# Substitutions in a minibinder against a Streptomyces DUF2771 family protein

Target sequence: MTVAFLSGTRRRATAAVAVVGAGLLTLTACEKPTPVATLTIGTESVNTEAACYNDGKPLAKDVYDACMKETGKTLEVDPDLPLRIGVDPAIAENGWVLGVEGSLSNEAEESKKTYQSVNSRAFFPPGGQDKLRLQVVEVKNQQPVGVWQFQLKKKG

Starting binder: VRILIKFLDSGNEEELLLFLRENEDLFRYFIEALKENGDDGDESFIFMFIFIIRIRRKFREFIRRRQQ

A model of the two together, with the target as the first chain:
């Protein structure tokens, strides 16, 4: 303030440009989007950017391990309605698998689809817990390159 | 059913069969839900994988209870 005040118009103009520039840079600095994964059930949906992603390159093991323990956005699931998994083309291009509570199937083939339906009755068998974490894991050359985290909560 | 047995195979078929009988409601639920998937093999595999993860703890407890 004091120094800018001494230079008058020139410092005010510089400060105004800096404020606008800082505002634009702030918006740009928030703009490092990852590919998006979406869950849809009935009329409800949630989408998210990756919990971890390295521009489509393999994740470091410590980054992957930490990321797989995260909890994503919550979607309430009616077991009588199909869950629909949608992924951006970049995810499907390399291929992806599902994780359940951080566990991947060693026998799962990666999906190259941008869309997959799941029978939601699998998530909440009788006598089980009413919540679970669900992951979409992008895989290239048998190495994880991105993780998308969700939490499913049994409706009702 | 065959796929479920394969994933839960602990090397003791008798215990698996007894688990299925004691938990008939659970496996009836599984079988009826699986029929809703129709011909989509990917959806059926994913369904079975998720179901196995969700019941694995119950199976381990069943085995532990029988070993005491």
């Amino acid at each position: 303030m004091t120094v800018a005040f001494l230079s008058g118009t020139r410092r005010r103009a510089t400060a105004a440009v800096a404020v606008v520039g800082a505002g634009l840079l702030t918006l740009t600095a928030c703009e490092k989007p990852t590919p998006v994964a979406t869950l849809t059930i009935g009329t409800e949906s949630v989408n998210t950017e990756a919990a971890c992603y390295n521009d489509g390159k393999p994740l470091a093991k410590d980054v992957y391990d930490a990321c797989m323990k995260e909890t994503g956005k919550t979607l309430e699931v009616d077991p009588d309605l199909p869950l629909r998994i949608g992924v951006d083309p970049a995810i499907a291009e390399n291929g992806w698998v599902l994780g359940v509570e951080g566990s991947l199937s060693n026998e799962a083939e990666e999906s190259k689809k941008t869309y997959q339906s799941v029978n939601s009755r699998a998530f909440f068998p009788p006598g089980g817990q009413d919540k679970l974490r669900l992951q979409v894991v992008e895989v290239k050359n048998q190495q994880p390159v991105g993780v998308w985290q969700f939490q499913l909560k049994k409706k009702g | 059913v065959r796929i479920l047995i394969k994933f839960l195979d602990s090397g003791n078929e008798e215990e698996l069969l007894l688990f299925l009988r004691e938990n008939e409601d659970l496996f009836r639920y599984f079988i009826e839900a699986l029929k809703e998937n129709g011909d989509d093999g990917d959806e059926s595999f994913i369904f079975m994988f998720i179901f196995i993860i969700r019941i694995r703890r119950k199976f381990r407890e069943f085995i532990r209870r029988r070993q005491q």

The site combines a short helix (Arg121 to Phe123), strands carrying Leu98, Val100 and Val118, and neighboring loops. The binder meets it mainly through its second and third helices. Below, residues numbered 98 or higher are the target's, and all others are the binder's.

All structures and binding effects here come from computation, not measurement. Each variant is compared with the parent sequence, the best design up to that point.

## Leucine 26 to phenylalanine, isoleucine 53 to valine

Leu26 rests against target Pro126, and Ile53 against Val100. Do these substitutions leave binding intact?

No, they impair predicted binding, and the variant has no reliable pose. Phenylalanine may crowd the proline loop, or the shorter valine may loosen the packing. The parent sequence stays.

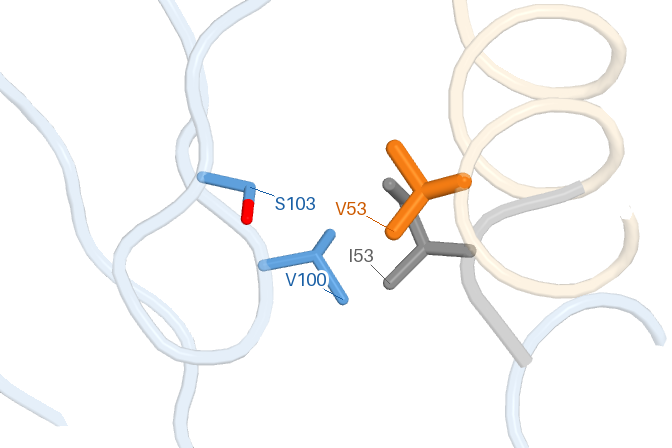
Isoleucine 53 to valine near Val100 and Ser103, with the old side chain gray, the new one orange and target residues blue. In every panel, a dashed line is a polar contact in that particular model; the text goes by what most predictions agree on, which may be fewer bonds.

## Alanine 33 to leucine, phenylalanine 47 to isoleucine

Ala33 touches target Arg121 and hydrogen-bonds to Asn119 through its backbone, while Phe47 contacts Asn119, Arg121 and Ala122. Is binding unchanged?

No, predicted binding goes up. Leu33 covers Arg121 and Ala122, Ile47 keeps only Ala122, and binder Phe30 now reaches Ala122 and Pro125. Enlarging one side chain while shrinking the other may seat the target helix better, despite some lost contacts. This variant becomes the parent sequence.

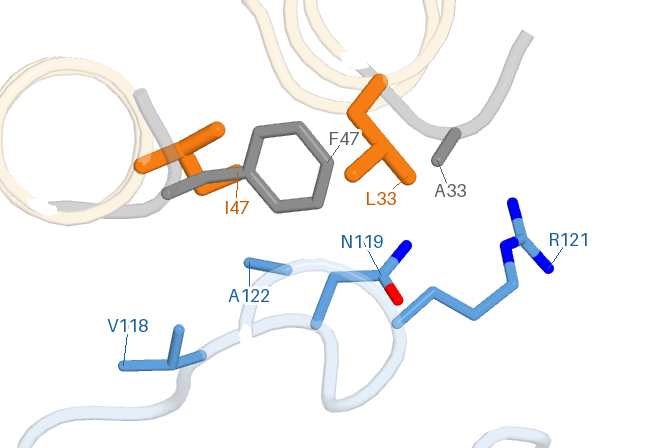
Alanine 33 to leucine and phenylalanine 47 to isoleucine beside target Asn119, Arg121 and Ala122.

## Leucine 33 to tyrosine, phenylalanine 45 to lysine

Leu33 lies on target Arg121 and Ala122, and Phe45 on Ala108. Does this pair make a better binder?

No, a far worse one in the prediction, without a dependable pose. Tyrosine may be too bulky against the target helix, though lysine could also contribute. Neither is kept.

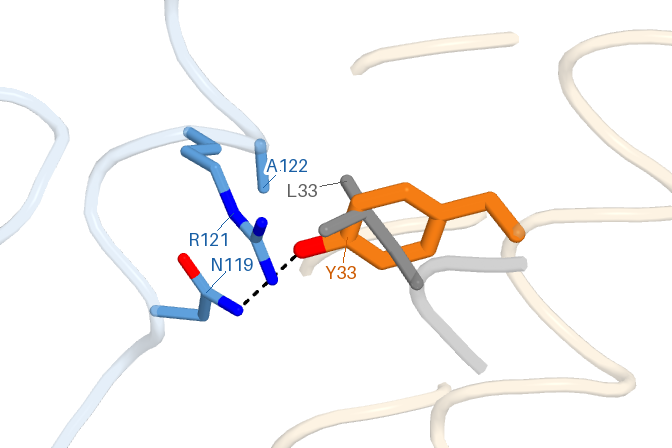
Leucine 33 to tyrosine near target Asn119, Arg121 and Ala122.

## Tyrosine 29 to isoleucine, leucine 33 to tyrosine

Tyr29 hydrogen-bonds to the backbone of target Arg121 and contacts Arg121, Pro125 and Pro126. Leu33 covers Arg121 and Ala122. Do the substitutions help or hurt?

They hurt predicted binding badly and are dropped. No convincing pose emerges. Isoleucine lacks the ring and hydroxyl of Tyr29, and tyrosine at 33 is again a suspect.

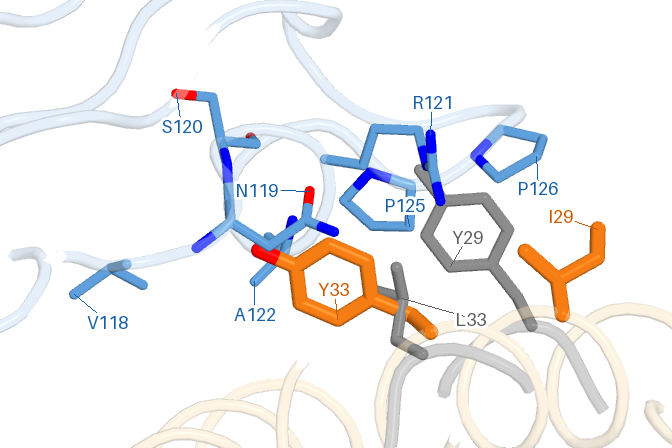
Tyrosine 29 to isoleucine and leucine 33 to tyrosine, laid onto the parent's pose near target Arg121, Ala122, Pro125 and Pro126.

## Phenylalanine 49 to leucine, arginine 57 to glutamate

Phe49 sits on target Leu98, Leu104 and Ser105, while Arg57 grazes Glu101. Does binding rise?

No, it is predicted to fall, so the parent sequence stands. Leu49 touches only Ala108, Glu57 has no lasting contact, and binder Ile46 loses Leu98. Reduced nonpolar packing may be responsible, as may an acid placed near Glu101.

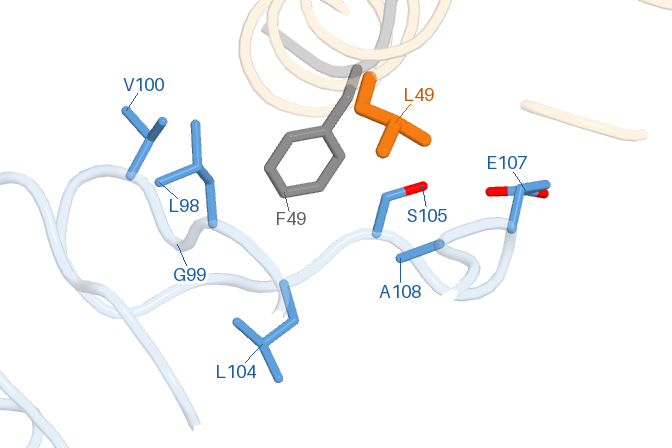
Phenylalanine 49 to leucine among target Leu98, Leu104, Ser105 and Ala108.

## Asparagine 37 to threonine, aspartate 42 to glutamate

Asn37 touches target Asn119, and Asp42 forms a salt bridge with Lys113. Are these substitutions tolerated without loss of affinity?

Yes, predicted affinity is about the same. Thr37 leaves Asn119, while the longer Glu42 keeps the bridge and hydrogen-bonds to Ser111. These changes may cancel or simply matter little. The parent sequence is retained.

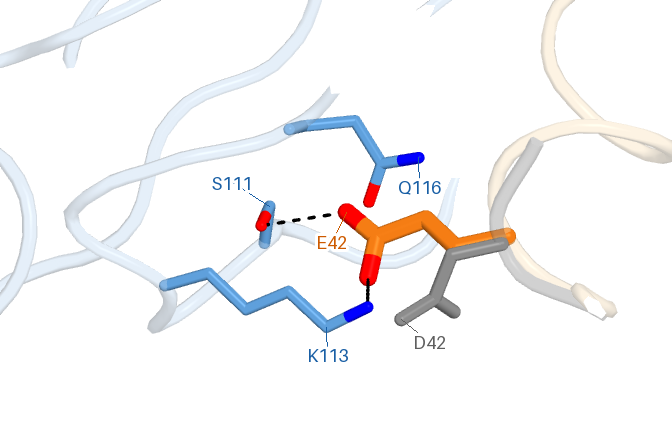
Aspartate 42 to glutamate near target Ser111, Lys113 and Gln116.

## Leucine 26 to lysine, phenylalanine 49 to leucine

Leu26 now meets target Pro125, and Phe49 covers Leu98, Leu104 and Ser105. Does binding stay intact?

No, predicted binding is severely impaired, and the pose is uncertain. Leu49 still allowed a pose when paired with Glu57, suggesting that a charge beside nonpolar Pro125 adds to the damage. The variant is discarded.

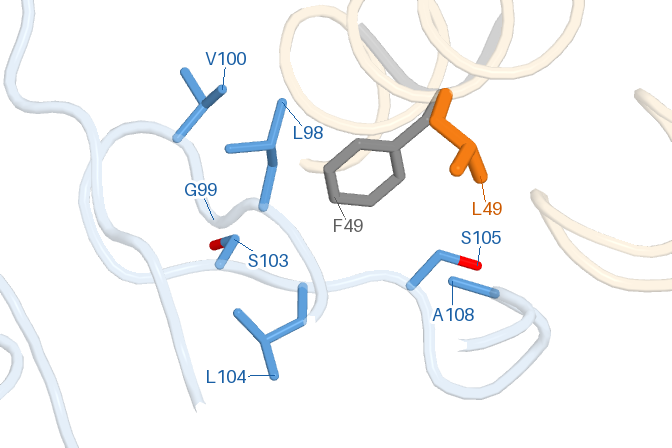
Phenylalanine 49 to leucine beside target Leu98, Val100, Leu104 and Ser105.

## Leucine 33 to phenylalanine, aspartate 42 to glutamate

Leu33 contacts target Arg121 and Ala122, and Asp42 pairs with Lys113. Do the substitutions leave binding unchanged?

No, computed binding goes down sharply, with no trustworthy pose. Glu42 was tolerated alongside Thr37, so Phe33 is the likelier cause. As with tyrosine, the ring probably lacks room. The parent sequence stays.

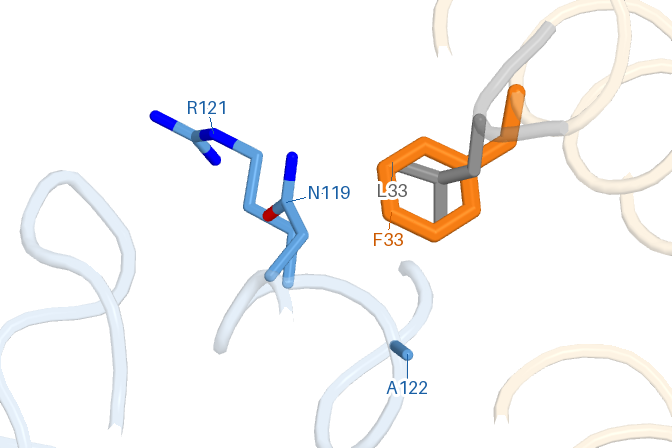
Leucine 33 to phenylalanine near target Asn119, Arg121 and Ala122.

## Aspartate 40 to asparagine, phenylalanine 49 to leucine

Asp40, in a binder loop, brushes target Lys113 and Gln116. Phe49 lies on Leu98, Leu104 and Ser105. Is this variant a better binder?

No, it is predicted to be worse and is set aside. Asn40 makes no stable contact, Leu49 shifts to Ser105 and Ala108, and Ile46 again loses Leu98. The repeated pattern suggests that leucine covers this hydrophobic patch poorly, although it is never tested alone.

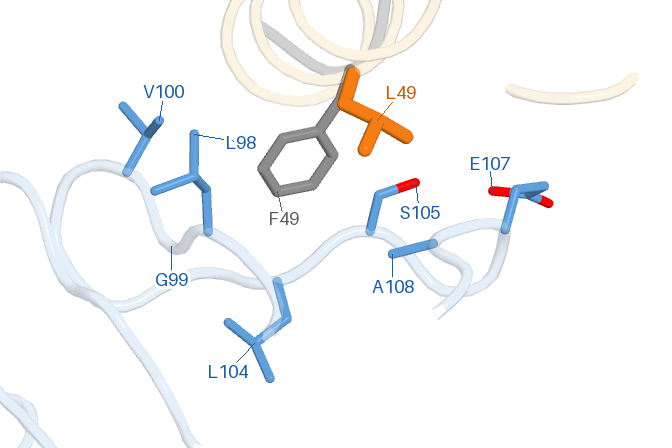
Phenylalanine 49 to leucine near target Leu98, Leu104, Ser105 and Ala108.

## Phenylalanine 45 to arginine, arginine 54 to phenylalanine

Phe45 touches target Ala108. Arg54 rests on Pro125 and hydrogen-bonds to the Phe123 backbone. Does the exchange help or hurt?

It helps predicted binding, and both substitutions enter the parent sequence. Arg45 forms a salt bridge with Glu109, Phe54 nestles against Val100, Phe123 and Pro125, and binder Tyr29 gains a hydrogen bond to the Phe124 backbone. Each new residue appears to match its surroundings, one acidic and the other nonpolar, but their contributions cannot be separated.

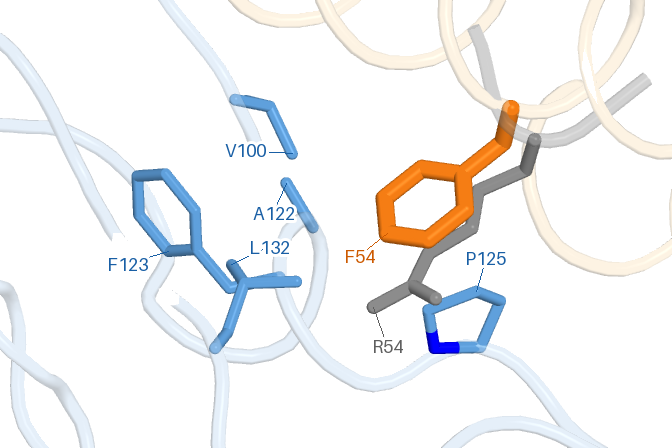
Arginine 54 to phenylalanine among target Val100, Phe123 and Pro125.

## Glutamate 43 to lysine, isoleucine 47 to leucine

Glu43 lies along target Ser117 and Val118 and hydrogen-bonds to the Asn119 backbone. Ile47 touches Ala122. Does binding rise?

No, it falls in the model, and neither substitution is kept. Leu47 holds Ala122 and adds Asn119, but Lys43 only skims Ser117. Lysine cannot accept a backbone hydrogen bond as glutamate can, which plausibly explains the loss.

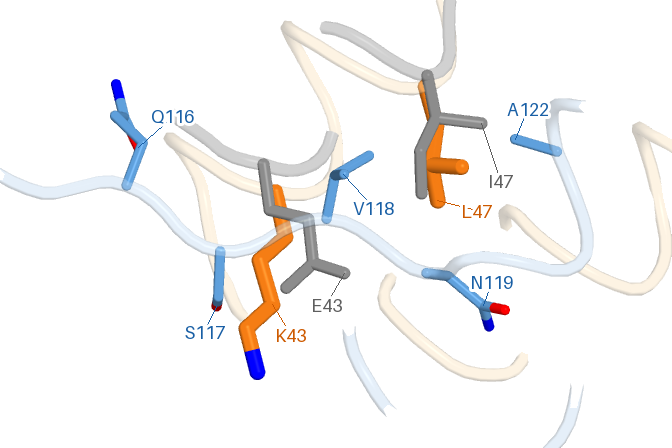
Glutamate 43 to lysine and isoleucine 47 to leucine beside target Ser117, Val118, Asn119 and Ala122.

## Aspartate 42 to asparagine, lysine 58 to tyrosine

Asp42 bridges to target Lys113, while Lys58 hardly reaches Gly127. Is the pair tolerated without loss of affinity?

Yes, with essentially unchanged predicted affinity. Tyr58 hydrogen-bonds to the backbone of Pro126 and Gly128, but the salt bridge disappears and Ile47 loses Ala122. Gains and losses may balance. The parent sequence remains.

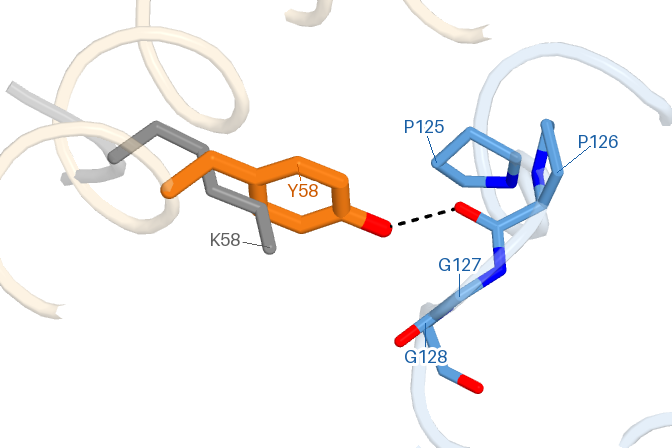
Lysine 58 to tyrosine near target Pro126, Gly127 and Gly128.

## Phenylalanine 30 to isoleucine, isoleucine 50 to methionine

Phe30 contacts target Ala122 and Pro125, and Ile50 contacts Ala122 and Phe123. Do these substitutions leave binding intact?

No, they weaken predicted binding and are dropped. Met50 keeps both partners and adds Val100, but Ile30 loses steady contact and Ile47 slips off Ala122. Position 30 probably needs a ring's reach.

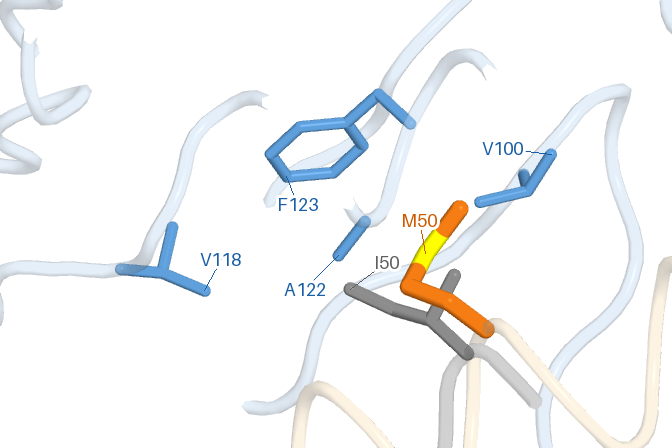
Isoleucine 50 to methionine among target Val100, Ala122 and Phe123.

## Aspartate 42 to asparagine, arginine 56 to asparagine

Asp42 pairs with target Lys113, and Arg56 lightly touches Ser105 and Asn106. Is binding unchanged?

Yes, predicted binding is much the same, so the parent sequence stays. Asn42 only grazes Lys113 and Gln116, and Asn56 has no persistent contact. Losing the salt bridge again without a clear penalty suggests that it contributes little.

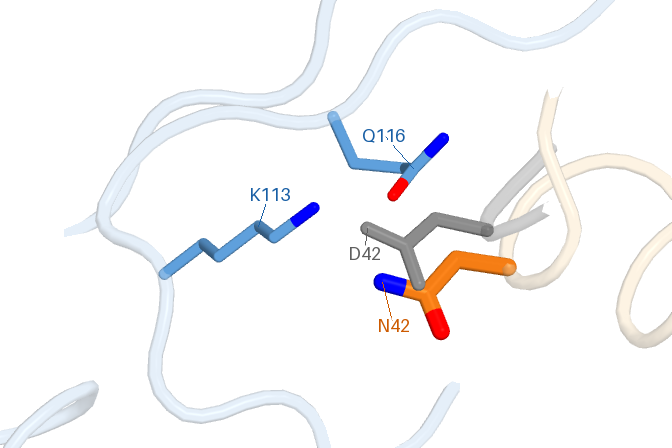
Aspartate 42 to asparagine near target Lys113 and Gln116.

## Phenylalanine 49 to glutamine, phenylalanine 54 to leucine

In this parent sequence, Phe49 meets target Ser105 and Ala108, while Phe54 covers Val100, Phe123 and Pro125. Do the substitutions make a better binder?

No, it is predicted to be about equal and is not adopted. Gln49 keeps both contacts, Leu54 retains only Pro125, and Arg45 gains a hydrogen bond to the Glu109 backbone. Neither ring seems essential here, though the contacts do not fully explain why glutamine fares better at 49 than leucine did.

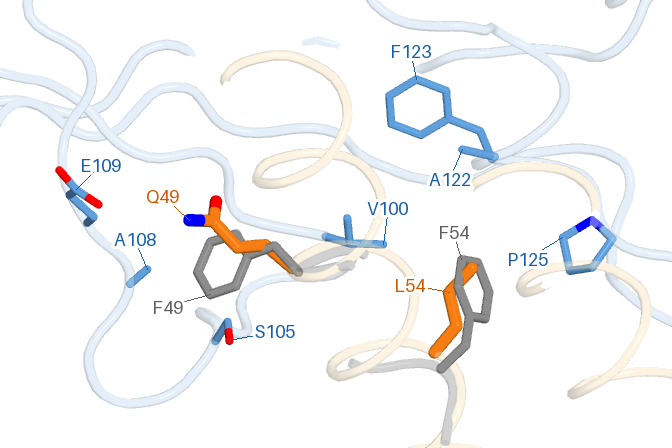
Phenylalanine 49 to glutamine and phenylalanine 54 to leucine near target Val100, Ser105, Ala108, Phe123 and Pro125.

## Valine 1 to serine, phenylalanine 30 to tyrosine

Val1 has no regular contact with the target, and Phe30 rests on Ala122 and Pro125. Does this pair help or hurt?

It helps, by prediction, and the variant becomes the parent sequence. Tyr30 preserves the ring's packing and adds a hydrogen bond to the Ala122 backbone, while Ile46 and Phe49 regain Leu98. Ser1 also makes no steady contact, so the new hydroxyl at 30 is the likelier, though unproven, cause.

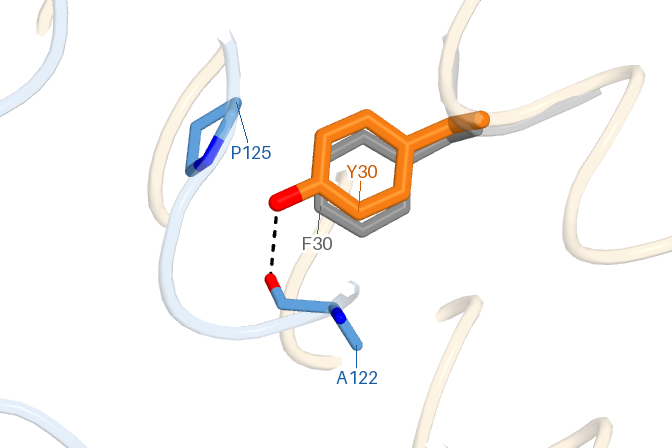
Phenylalanine 30 to tyrosine beside target Ala122 and Pro125.

## Aspartate 42 to proline, phenylalanine 54 to tyrosine

Asp42 bridges to target Lys113, and Phe54 contacts Phe123 and Pro125. Does binding rise?

No, predicted binding stays flat, and the parent sequence is kept. Pro42 just brushes Gln116. Tyr54 holds Pro125 and trades packing on Phe123 for a hydrogen bond to its backbone, apparently an even exchange.

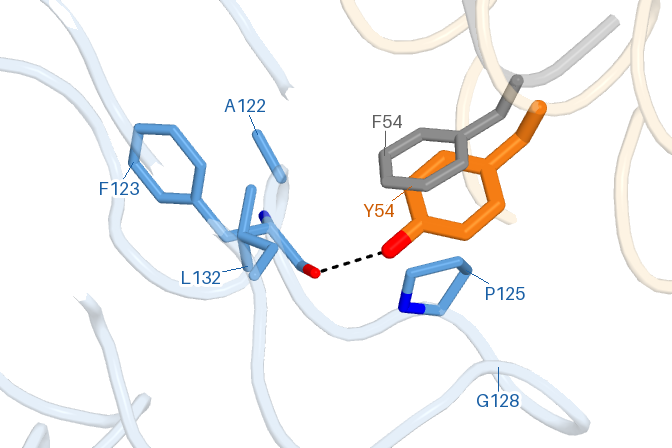
Phenylalanine 54 to tyrosine near target Phe123 and Pro125.

## What this target wants from a binder

The best design overall carries Ser1, Tyr30, Leu33, Arg45, Ile47 and Phe54. It is predicted to bind far better than the starting binder, with a confidently modelled interface.

Final binder: SRILIKFLDSGNEEELLLFLRENEDLFRYYIELLKENGDDGDESRIIMFIFIIFIRRKFREFIRRRQQ

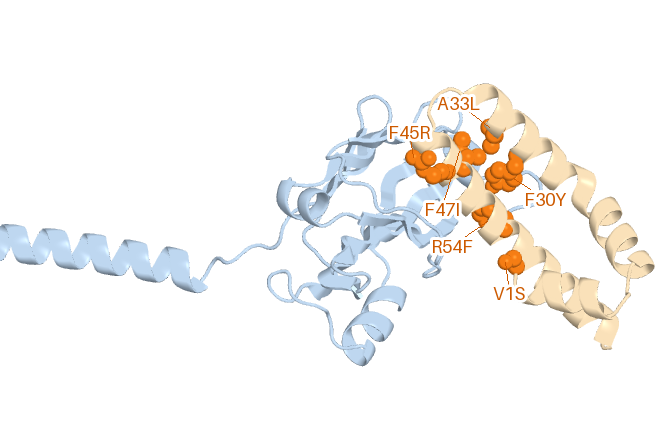
The whole final complex, with the target pale blue, the binder pale orange and side chains that differ from the start as orange spheres.

The predictions favor close nonpolar packing from target Arg121 to Pro126, anchored by hydrogen bonds to the target backbone. Binder Tyr29 and Tyr30 supply both, with Leu26, Leu33, Ile47, Ile50 and Phe54 around them. Ile46, Phe49 and Ile53 cover the patch around target Leu98 and Val100. Among charged residues, the predictions favor Glu43 at the Asn119 backbone and Arg45 opposite Glu109. Position 42 is permissive, and 54 accepts leucine or tyrosine in the combinations tried.

Because substitutions come in pairs, individual blame remains an inference. The predictions argue most consistently against aromatic rings at 33 and leucine at 49. They also discourage phenylalanine or lysine at 26, isoleucine at 29 or 30, and lysine at 43.